The target was a bacterial transcription activator effector binding domain-containing protein from Spirochaetales.

Target sequence: MSLMIYTLDLRAPFLYSPNLFIDPFSQVIYEEQVACFSLDKETAGTIDPDPANYLGPLLFTGAKPDSENLTLDAEKGCSIPKGLYLFAQLREGPERDLFTAMAIEVQKEGLWRRLDLEPIVYIRTLKEETELVTQVLRPIRSASGQQQ

Starting minibinder sequence: SRELVLKFGEKAIILDVPEDDDDELIEEFREFIQQFEDEFKEYMEEYGEDIHGFLKYLYRLAKEFREKGRPEKFKKVARETIRNFLELLKRFSQ

Folding the sequences together gives this model.
């Protein structure tokens, strides 16, 4: 797979409405959705992880509301917080195997660059006109020993 | 399709599953989810539709792990996923 990987400096969080559960790999979405997966710490530090064991437990899901009058509530919703990420995307619908392959490539790039990667990964799915876009965001920790 | 019935107290969730799915998969999934009956039953009245979607997702996950030859990994991942979802249910109920 040929994947362009960028560093993204997210200056404001992506906010999503409170939704207890949305299928992270749905092929039908309104505008945008997110899911967050944990990664096992040993897997998160491995250059060639086993794809079948890569994604850990789902932490949360969220979506943009389809009502213009809904107010986003960060305490009951979810977000991709501001900060640094490795970022990649493909103009393809979200499938577990596709996302896993993308996330592994992002991890390889981060480890090769010696970045301190957090053991979580976000999938962000966008509806752009008539097609879906699958995005990977892998958070990068700032320098070790950071306070607060 | 065929129906997989999951009971949580006096309420139930019915999943539509493919007719040709393996009976062993269906029964192992049912037995696993029924271990969490007490945890889910208090949320069924208000959050039944959310729990339905969540369990549908878990069924697909169980099926995928089985197809990849890793059925025991499903239970480890699913227990933690269920715990996270139950924590969200608790937060939403406040």
């Amino acid at each position: 797979m040929s994947l362009m990987i960028y560093t993204l400096d997210l200056r404001a969080p992506f906010l999503y409405s409170p939704n207890l559960f949305i299928d992270p790999f749905s092929q039908v979405i309104y505008e945008e959705q997110v899911a967050c997966f944990s990664l096992d710490k040993e897997t998160a530090g491995t250059i060639d992880p086993d794809p079948a064991n890569y994604l850990g437990p789902l932490l949360f899901t969220g979506a943009k509301p389809d009502s213009e009058n809904l107010t986003l509530d960060a305490e009951k919703g979810c977000s991709i917080p501001k900060g640094l990420y490795l970022f990649a995307q493909l103009r393809e619908g979200p499938e577990r195997d596709l996302f896993t392959a993308m996330a592994i490539e992002v991890q390889k790039e981060g480890l090769w660059r010696r970045l301190d990667l957090e053991p979580i990964v976000y999938i962000r799915t966008l509806k752009e006109e008539t097609e879906l876009v699958t995005q990977v965001l892998r958070p990068i920790r700032s320098a070790s020993g950071q306070q607060q | 399709s065929r129906e997989l019935v999951l009971k949580f107290g006096e309420k139930a969730i019915i999943l539509d599953v493919p007719e040709d799915d393996d009976d062993e998969l269906i029964e192992e999934f049912r037995e696993f989810i029924q271990q969490f009956e007490d945890e889910f039953k208090e949320y069924m009245e208000e959050y039944g539709e959310d729990i339905h979607g969540f369990l549908k997702y878990l069924y697909r996950l169980a099926k995928e792990f089985r197809e990849k030859g890793r059925p025991e990994k499903f239970k480890k991942v699913a227990r933690e996923t269920i715990r996270n979802f139950l924590e969200l249910l608790k937060r939403f109920s406040q």

All structures and effects on binding described here were computed, not measured, and however reasonable they appear, they remain predictions.

The first trial introduced Y57V, R60N, L61E and V77T and ranked far lower than the starting design, which remained the baseline. No reliable complex was predicted. In the baseline, binder Tyr57 lay against target Phe21 and Pro24, and binder Arg60 formed a salt bridge with target Asp23. Valine offers less surface and asparagine has no charge, so both interactions may have suffered.

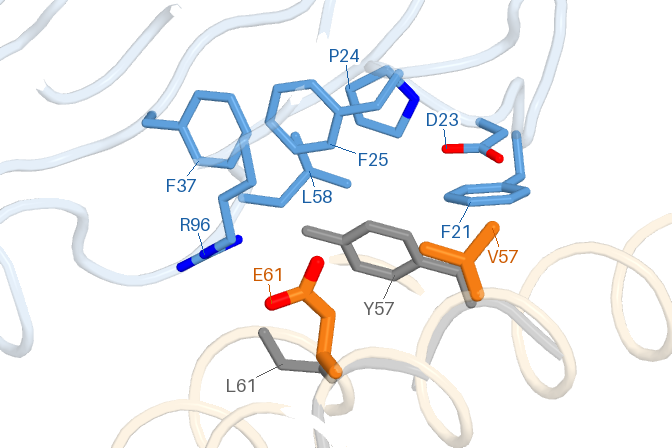
Y57V and L61E overlaid on the baseline pose near target Phe21, Pro24 and Arg96, with old side chains gray, new ones orange and target residues blue. The close-ups each come from a single predicted structure, whose polar contacts are dashed; the text counts only contacts that most of the models share.

R70I, V77A, E80V and F85L together also ranked far lower, with no dependable binding mode. Isoleucine could not reproduce the salt bridge from the binder's loop residue Arg70 to target Asp50. The other substitutions shrank side chains on the binder's second helix that had covered target Pro57 (Val77 and Glu80) and Leu20 (Phe85).

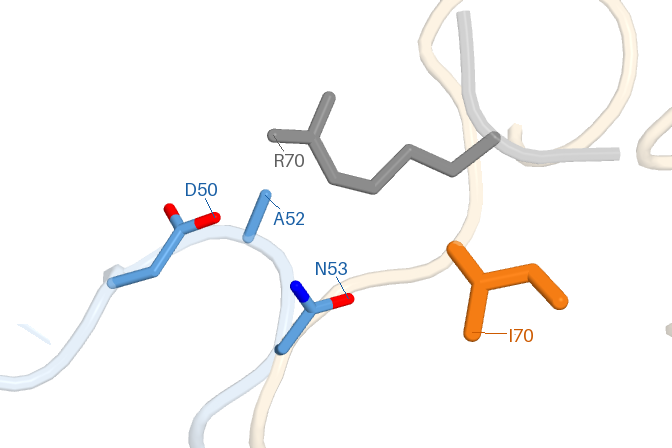
R70I overlaid on the baseline pose beside target Asp50, Ala52 and Asn53.

Combining E64K, F65Y, R70K and E80F gave a far lower rank and an uncertain pose. Binder Glu64 had paired with target Arg96, which a lysine would be expected to repel. R70K kept its charge but gave up the guanidinium group facing target Asp50, and E80F brought a bulky ring to target Pro57.

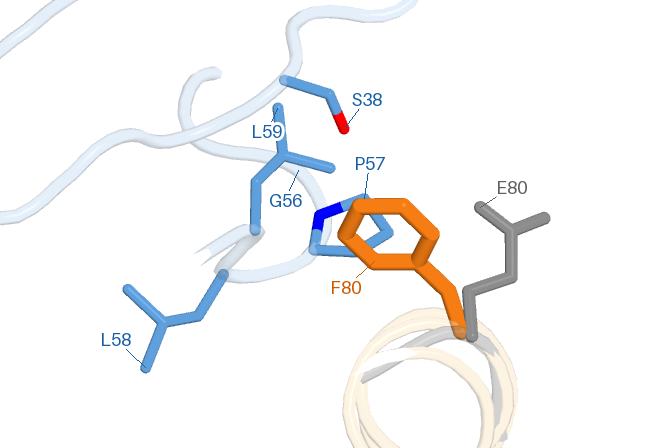
E80F overlaid on the baseline pose near target Gly56, Pro57 and Leu58.

The trial of D50A, N84H and F92Y ranked lower. Binder Ala50 still touched target Leu20. Binder His84 stayed against target Leu59 but lost the hydrogen bond that Asn84 had made to the backbone of target Leu58. Binder Tyr92 gained a hydrogen bond to the backbone of target Pro18 while losing contact with target Asn19. The new bond apparently did not offset the losses.

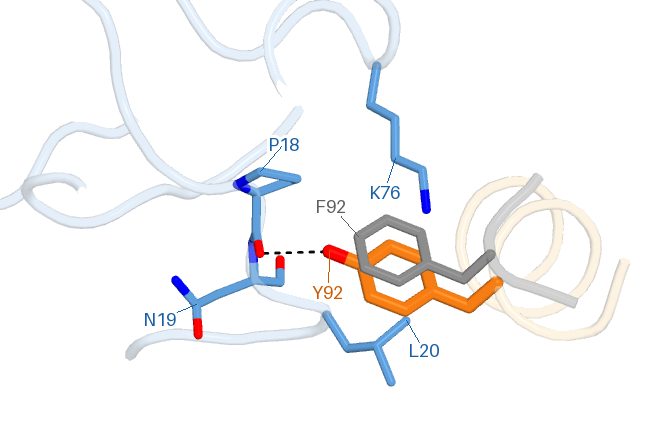
F92Y beside target Pro18, Asn19 and Leu20.

With K68E, R70K and L88K, the design ranked far lower and could not be placed reliably. K68E reversed the charge of the binder residue that had paired with target Asp97. L88K put a charge where binder Leu88 had grazed the nonpolar target residues Leu20 and Leu59. Either change could have been costly, as could R70K.

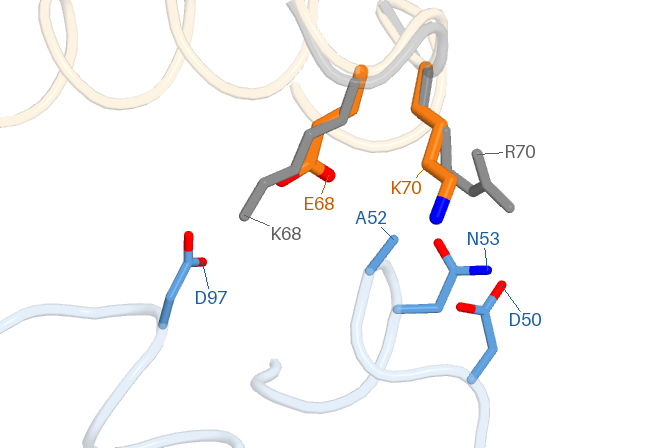
R70K and K68E overlaid on the baseline pose near target Asp50, Asn53 and Asp97.

Y47W, G53K and Y57L ranked far lower, leaving the binding mode unresolved. Tryptophan enlarged binder Tyr47, which had rested on target Leu20, and lysine added a side chain at binder position 53, close to target Phe21. Leucine at binder position 57 removed the flat aromatic face that had met target Phe21 and Pro24.

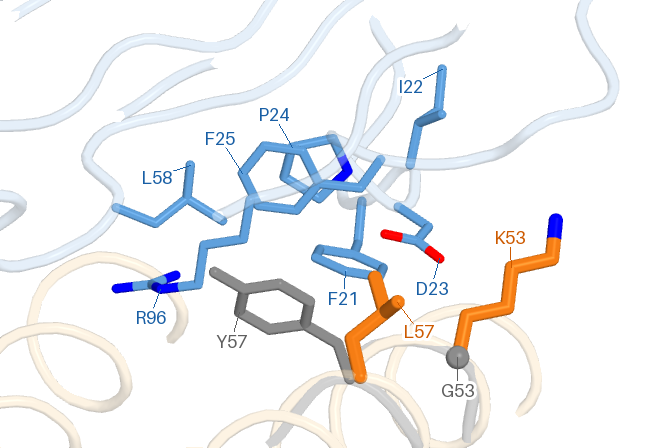
Y57L and G53K overlaid on the baseline pose near target Phe21, Asp23 and Pro24.

A far lower rank followed F54M, L61F, E64D and K68N, for which no credible pose emerged. Binder Phe54 lost the ring that had contacted target Phe21, and binder Leu61 became bulkier near target Arg96. The shorter Asp64 and neutral Asn68 may also have compromised the binder's salt bridges to target Arg96 and Asp97.

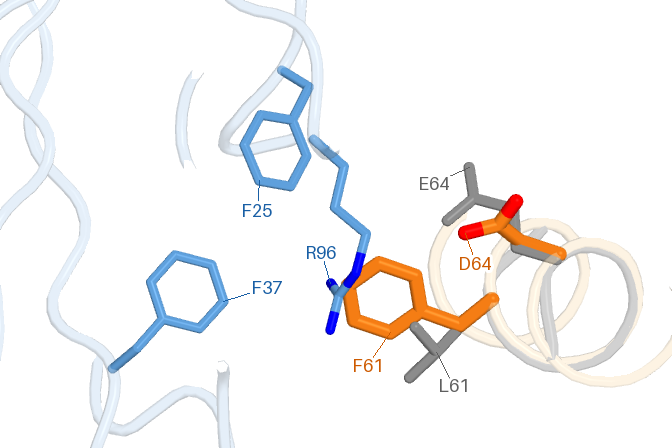
L61F and E64D overlaid on the baseline pose near target Phe25, Phe37 and Arg96.

The next trial, R60A, L61V and L88D, ranked far lower and produced no trustworthy complex. Alanine at binder position 60 could not pair with target Asp23. Aspartate at binder position 88 placed a carboxylate near target Leu20 and Leu59, where shielding it from water would probably be unfavorable.

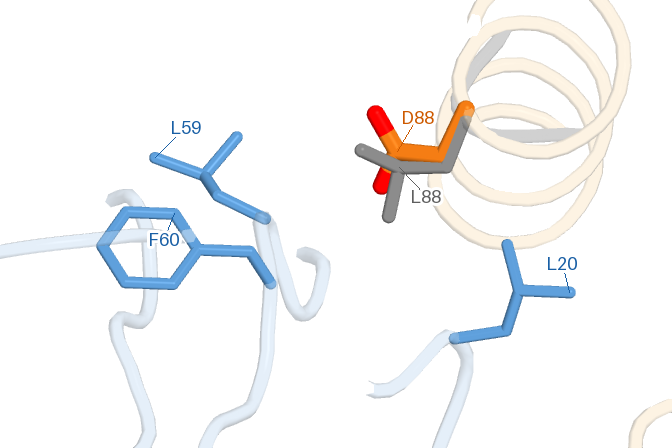
L88D overlaid on the baseline pose near target Leu20, Leu59 and Phe60.

D50N, G53K, Y57F and F92H ranked higher, and this variant became the baseline. Binder Lys53 lay against target Phe21, which glycine had only brushed; the long aliphatic portion of lysine can cover a ring while its charge stays in solvent. Binder Phe57 kept the contacts with target Phe21 and Pro24 without a hydroxyl, and binder Asn50 kept the contact with target Leu20 without a charge. Binder His92 retained target Leu20 but lost Pro18 and Asn19. Better nonpolar coverage around target Phe21 was a plausible explanation, although no substitution was isolated and G53K had earlier appeared in a far lower-ranking set.

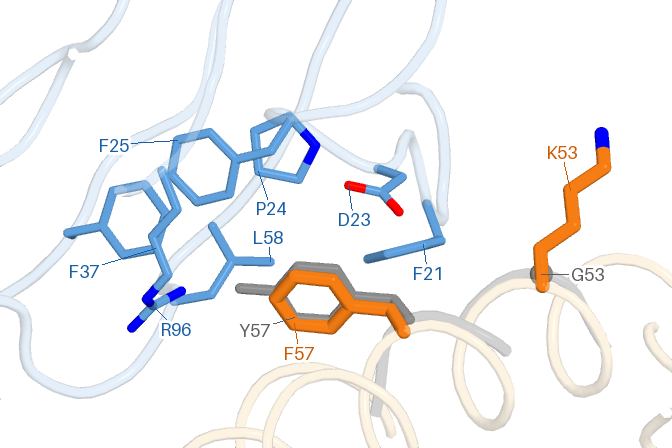
Y57F and G53K near target Phe21, Pro24 and Phe25.

Against this new baseline, N50M, F57Y and H92F ranked lower. Binder Met50 reached target Phe21 as well as Leu20, binder Tyr57 touched the same residues as Phe57, and binder Phe92 regained target Pro18. Since the contacts broadened, they did not explain the decline.

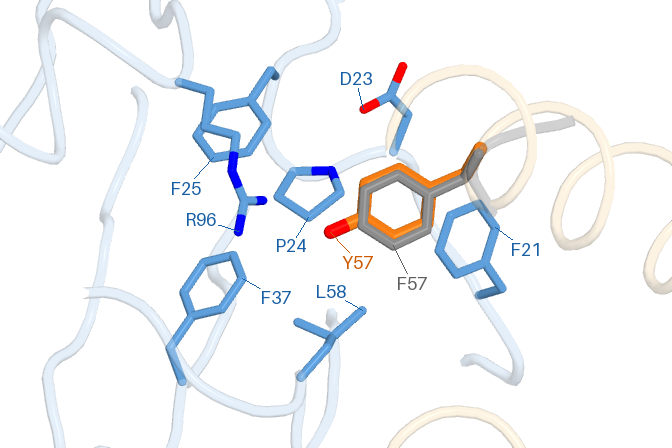
F57Y near target Phe21, Pro24 and Phe25.

The substitutions Y47H, N50E, T81L and N84Q ranked far lower, and the pose became uncertain. Binder Thr81 and Asn84 had both hydrogen-bonded to the backbone of target Leu58, in a strand. A leucine side chain cannot make such a bond, and glutamine moves the amide farther out. The binder's surface facing target Leu20 also became more polar at positions 47 and 50.

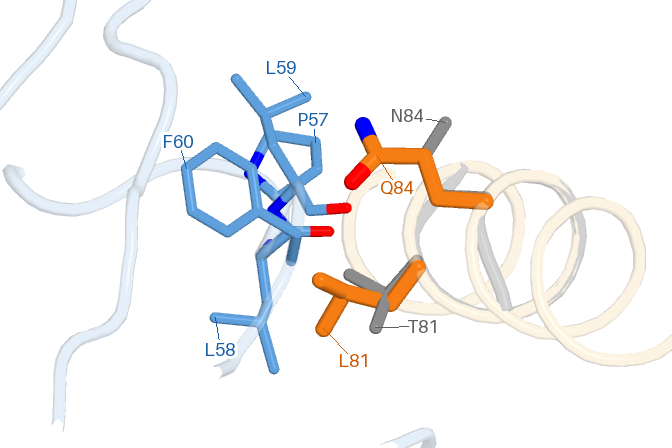
N84Q and T81L overlaid on the baseline pose beside target Pro57, Leu58 and Leu59.

Y47I, L61D, T81A and N84L likewise ranked far lower, without a convincing complex. Binder positions 81 and 84 both lost their polar groups, which may have left the backbone of target Leu58 without partners. The set also removed the binder's Tyr47 ring from target Leu20 and replaced the nonpolar binder Leu61 with an acid.

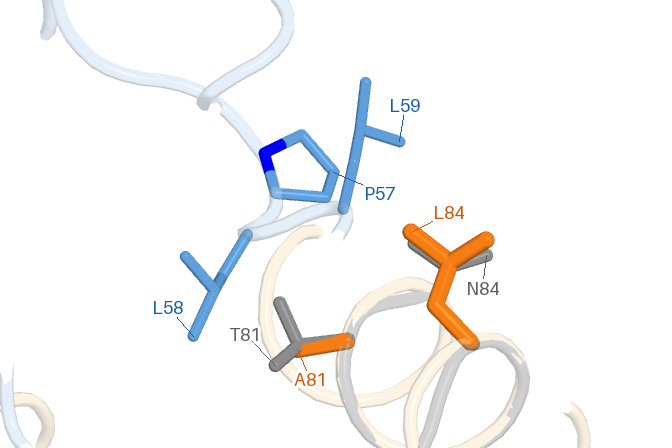
N84L and T81A overlaid on the baseline pose beside target Pro57, Leu58 and Leu59.

When K68I, E80Q, L88F and L89Q were introduced, the design ranked far lower and had no well-defined placement. Isoleucine could not maintain the salt bridge from binder Lys68 to target Asp97. Glutamine put a polar group where binder Leu89 had met target Leu20, and phenylalanine may have crowded the spot where binder Leu88 had met target Phe60.

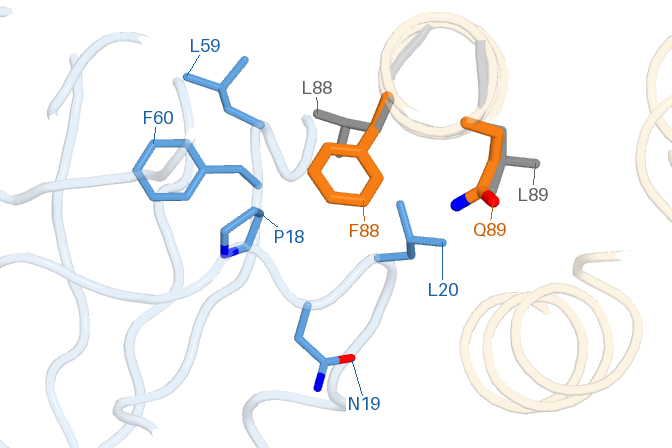
L88F and L89Q overlaid on the baseline pose near target Leu20, Leu59 and Phe60.

L61S, E80L and N84V ranked far lower. Binder Ser61 gained a hydrogen bond to target Arg96, and binder Leu80 stayed against target Pro57. Elsewhere, binder Glu64 and Val77 gained packing with target Arg96 and Gly56, respectively. Binder Val84, however, kept only the contact with target Leu59 and lost the hydrogen bond to the backbone of target Leu58. N84H had lost the same bond, suggesting that it mattered more than the added contacts.

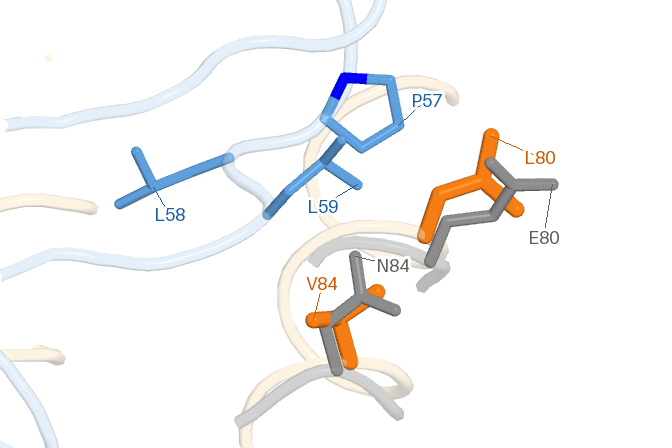
N84V and E80L beside target Pro57, Leu58 and Leu59.

V17I, F65Y and H92F ranked higher and were carried forward as the baseline. Binder Phe92 spanned target Pro18, Asn19 and Leu20, whereas histidine had touched only Leu20. Binder Tyr65 remained peripheral, grazing target Leu55 in addition to Ala52 and Asn53, and binder Ile17 made no persistent target contact. Wider coverage of the target loop may have helped, but H92F and F65Y had each appeared in lower-ranking sets, so neither could be credited alone.

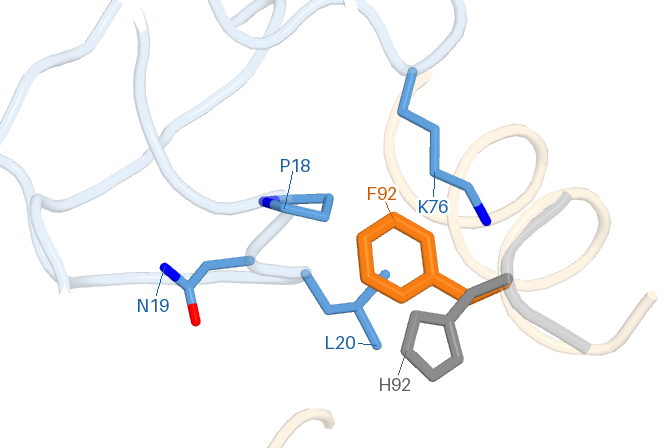
H92F beside target Pro18, Asn19 and Leu20.

Relative to that baseline, E80L, R91Q and F92V ranked far lower. Binder Leu80 preserved the contact with target Pro57. Binder Arg91 had hydrogen-bonded to the backbone of target Glu75, whereas the shorter glutamine made no lasting contact. Binder Val92 reached target Leu20 but no longer Pro18 or Asn19. Lost reach at this end of the helix was a possible cause, though His92 had been similarly limited in a higher-ranking design.

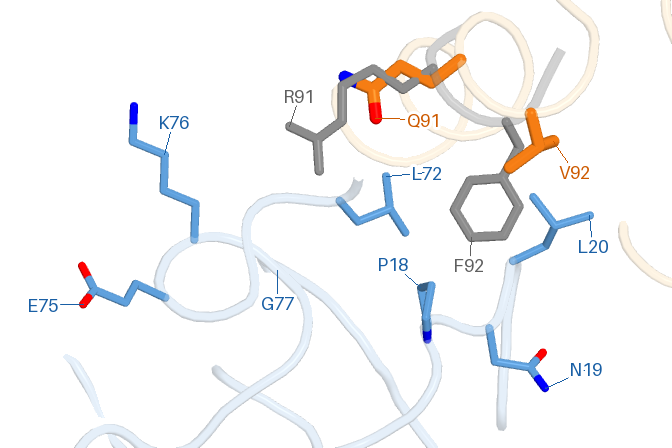
F92V and R91Q near target Pro18, Leu20 and Glu75.

Y47F, F54Y, L88Q and F92P ranked far lower, with no reliable pose. The first two substitutions removed a binder hydroxyl near target Leu20 and added one near target Phe21. Binder Gln88 brought a polar group toward target Leu20 and Leu59. Proline at binder position 92 removed the ring covering target Pro18, Asn19 and Leu20, and may have distorted the end of the helix.

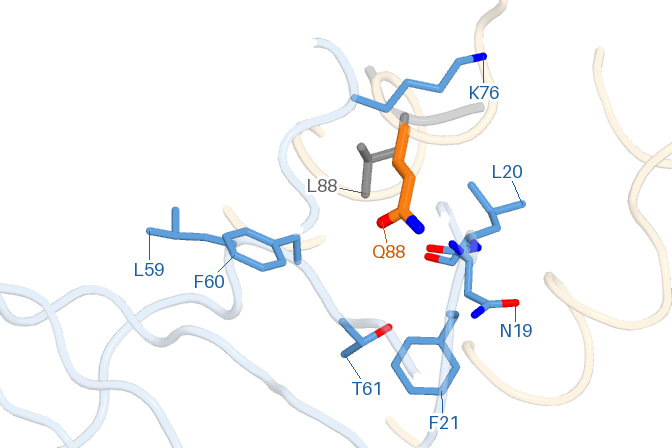
L88Q overlaid on the baseline pose near target Leu20, Leu59 and Phe60.

The best design carried V17I, D50N, G53K, Y57F and F65Y, with binder position 92 back at its original phenylalanine. It ranked far higher than the starting design, and its interface was predicted with confidence.

Final minibinder sequence: SRELVLKFGEKAIILDIPEDDDDELIEEFREFIQQFEDEFKEYMEEYGENIHKFLKFLYRLAKEYREKGRPEKFKKVARETIRNFLELLKRFSQ

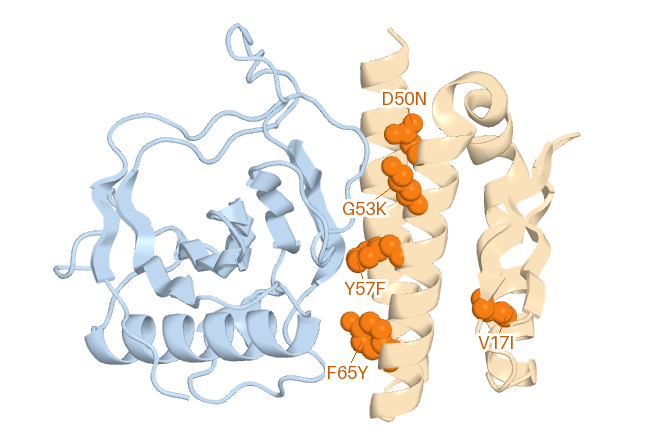
The final complex, with the target in pale blue, the binder in pale orange and side chains that differ from the start as orange spheres.

Because every trial combined substitutions, preferences at individual positions remained inferences. The predictions favored aromatic and aliphatic coverage of the target loop around Leu20 and Phe21. Binder Tyr47, Phe85, Leu89 and Phe92 gathered around target Leu20 together with the uncharged Asn50, while binder Phe54, Phe57, Phe85 and the long Lys53 covered target Phe21. Along the target strand, the predictions favored short hydrogen-bonding side chains, binder Thr81 and Asn84, directed at the backbone of Leu58. Around these sites they favored complementary charges: binder Arg60 with target Asp23, binder Glu64 with target Arg96, binder Lys68 with target Asp97, and binder Arg70 with target Asp50. Binder Arg91 additionally reached the backbone of target Glu75.

The predictions disfavored combinations that removed or reversed those charges, replaced binder Thr81 or Asn84, took the ring away from binder positions 54, 57 or 85, or put polar side chains at binder positions 88 or 89. Every set that altered binder Leu61 also ranked lower or far lower, despite its slight contact with the target, so the predictions favored keeping it as well.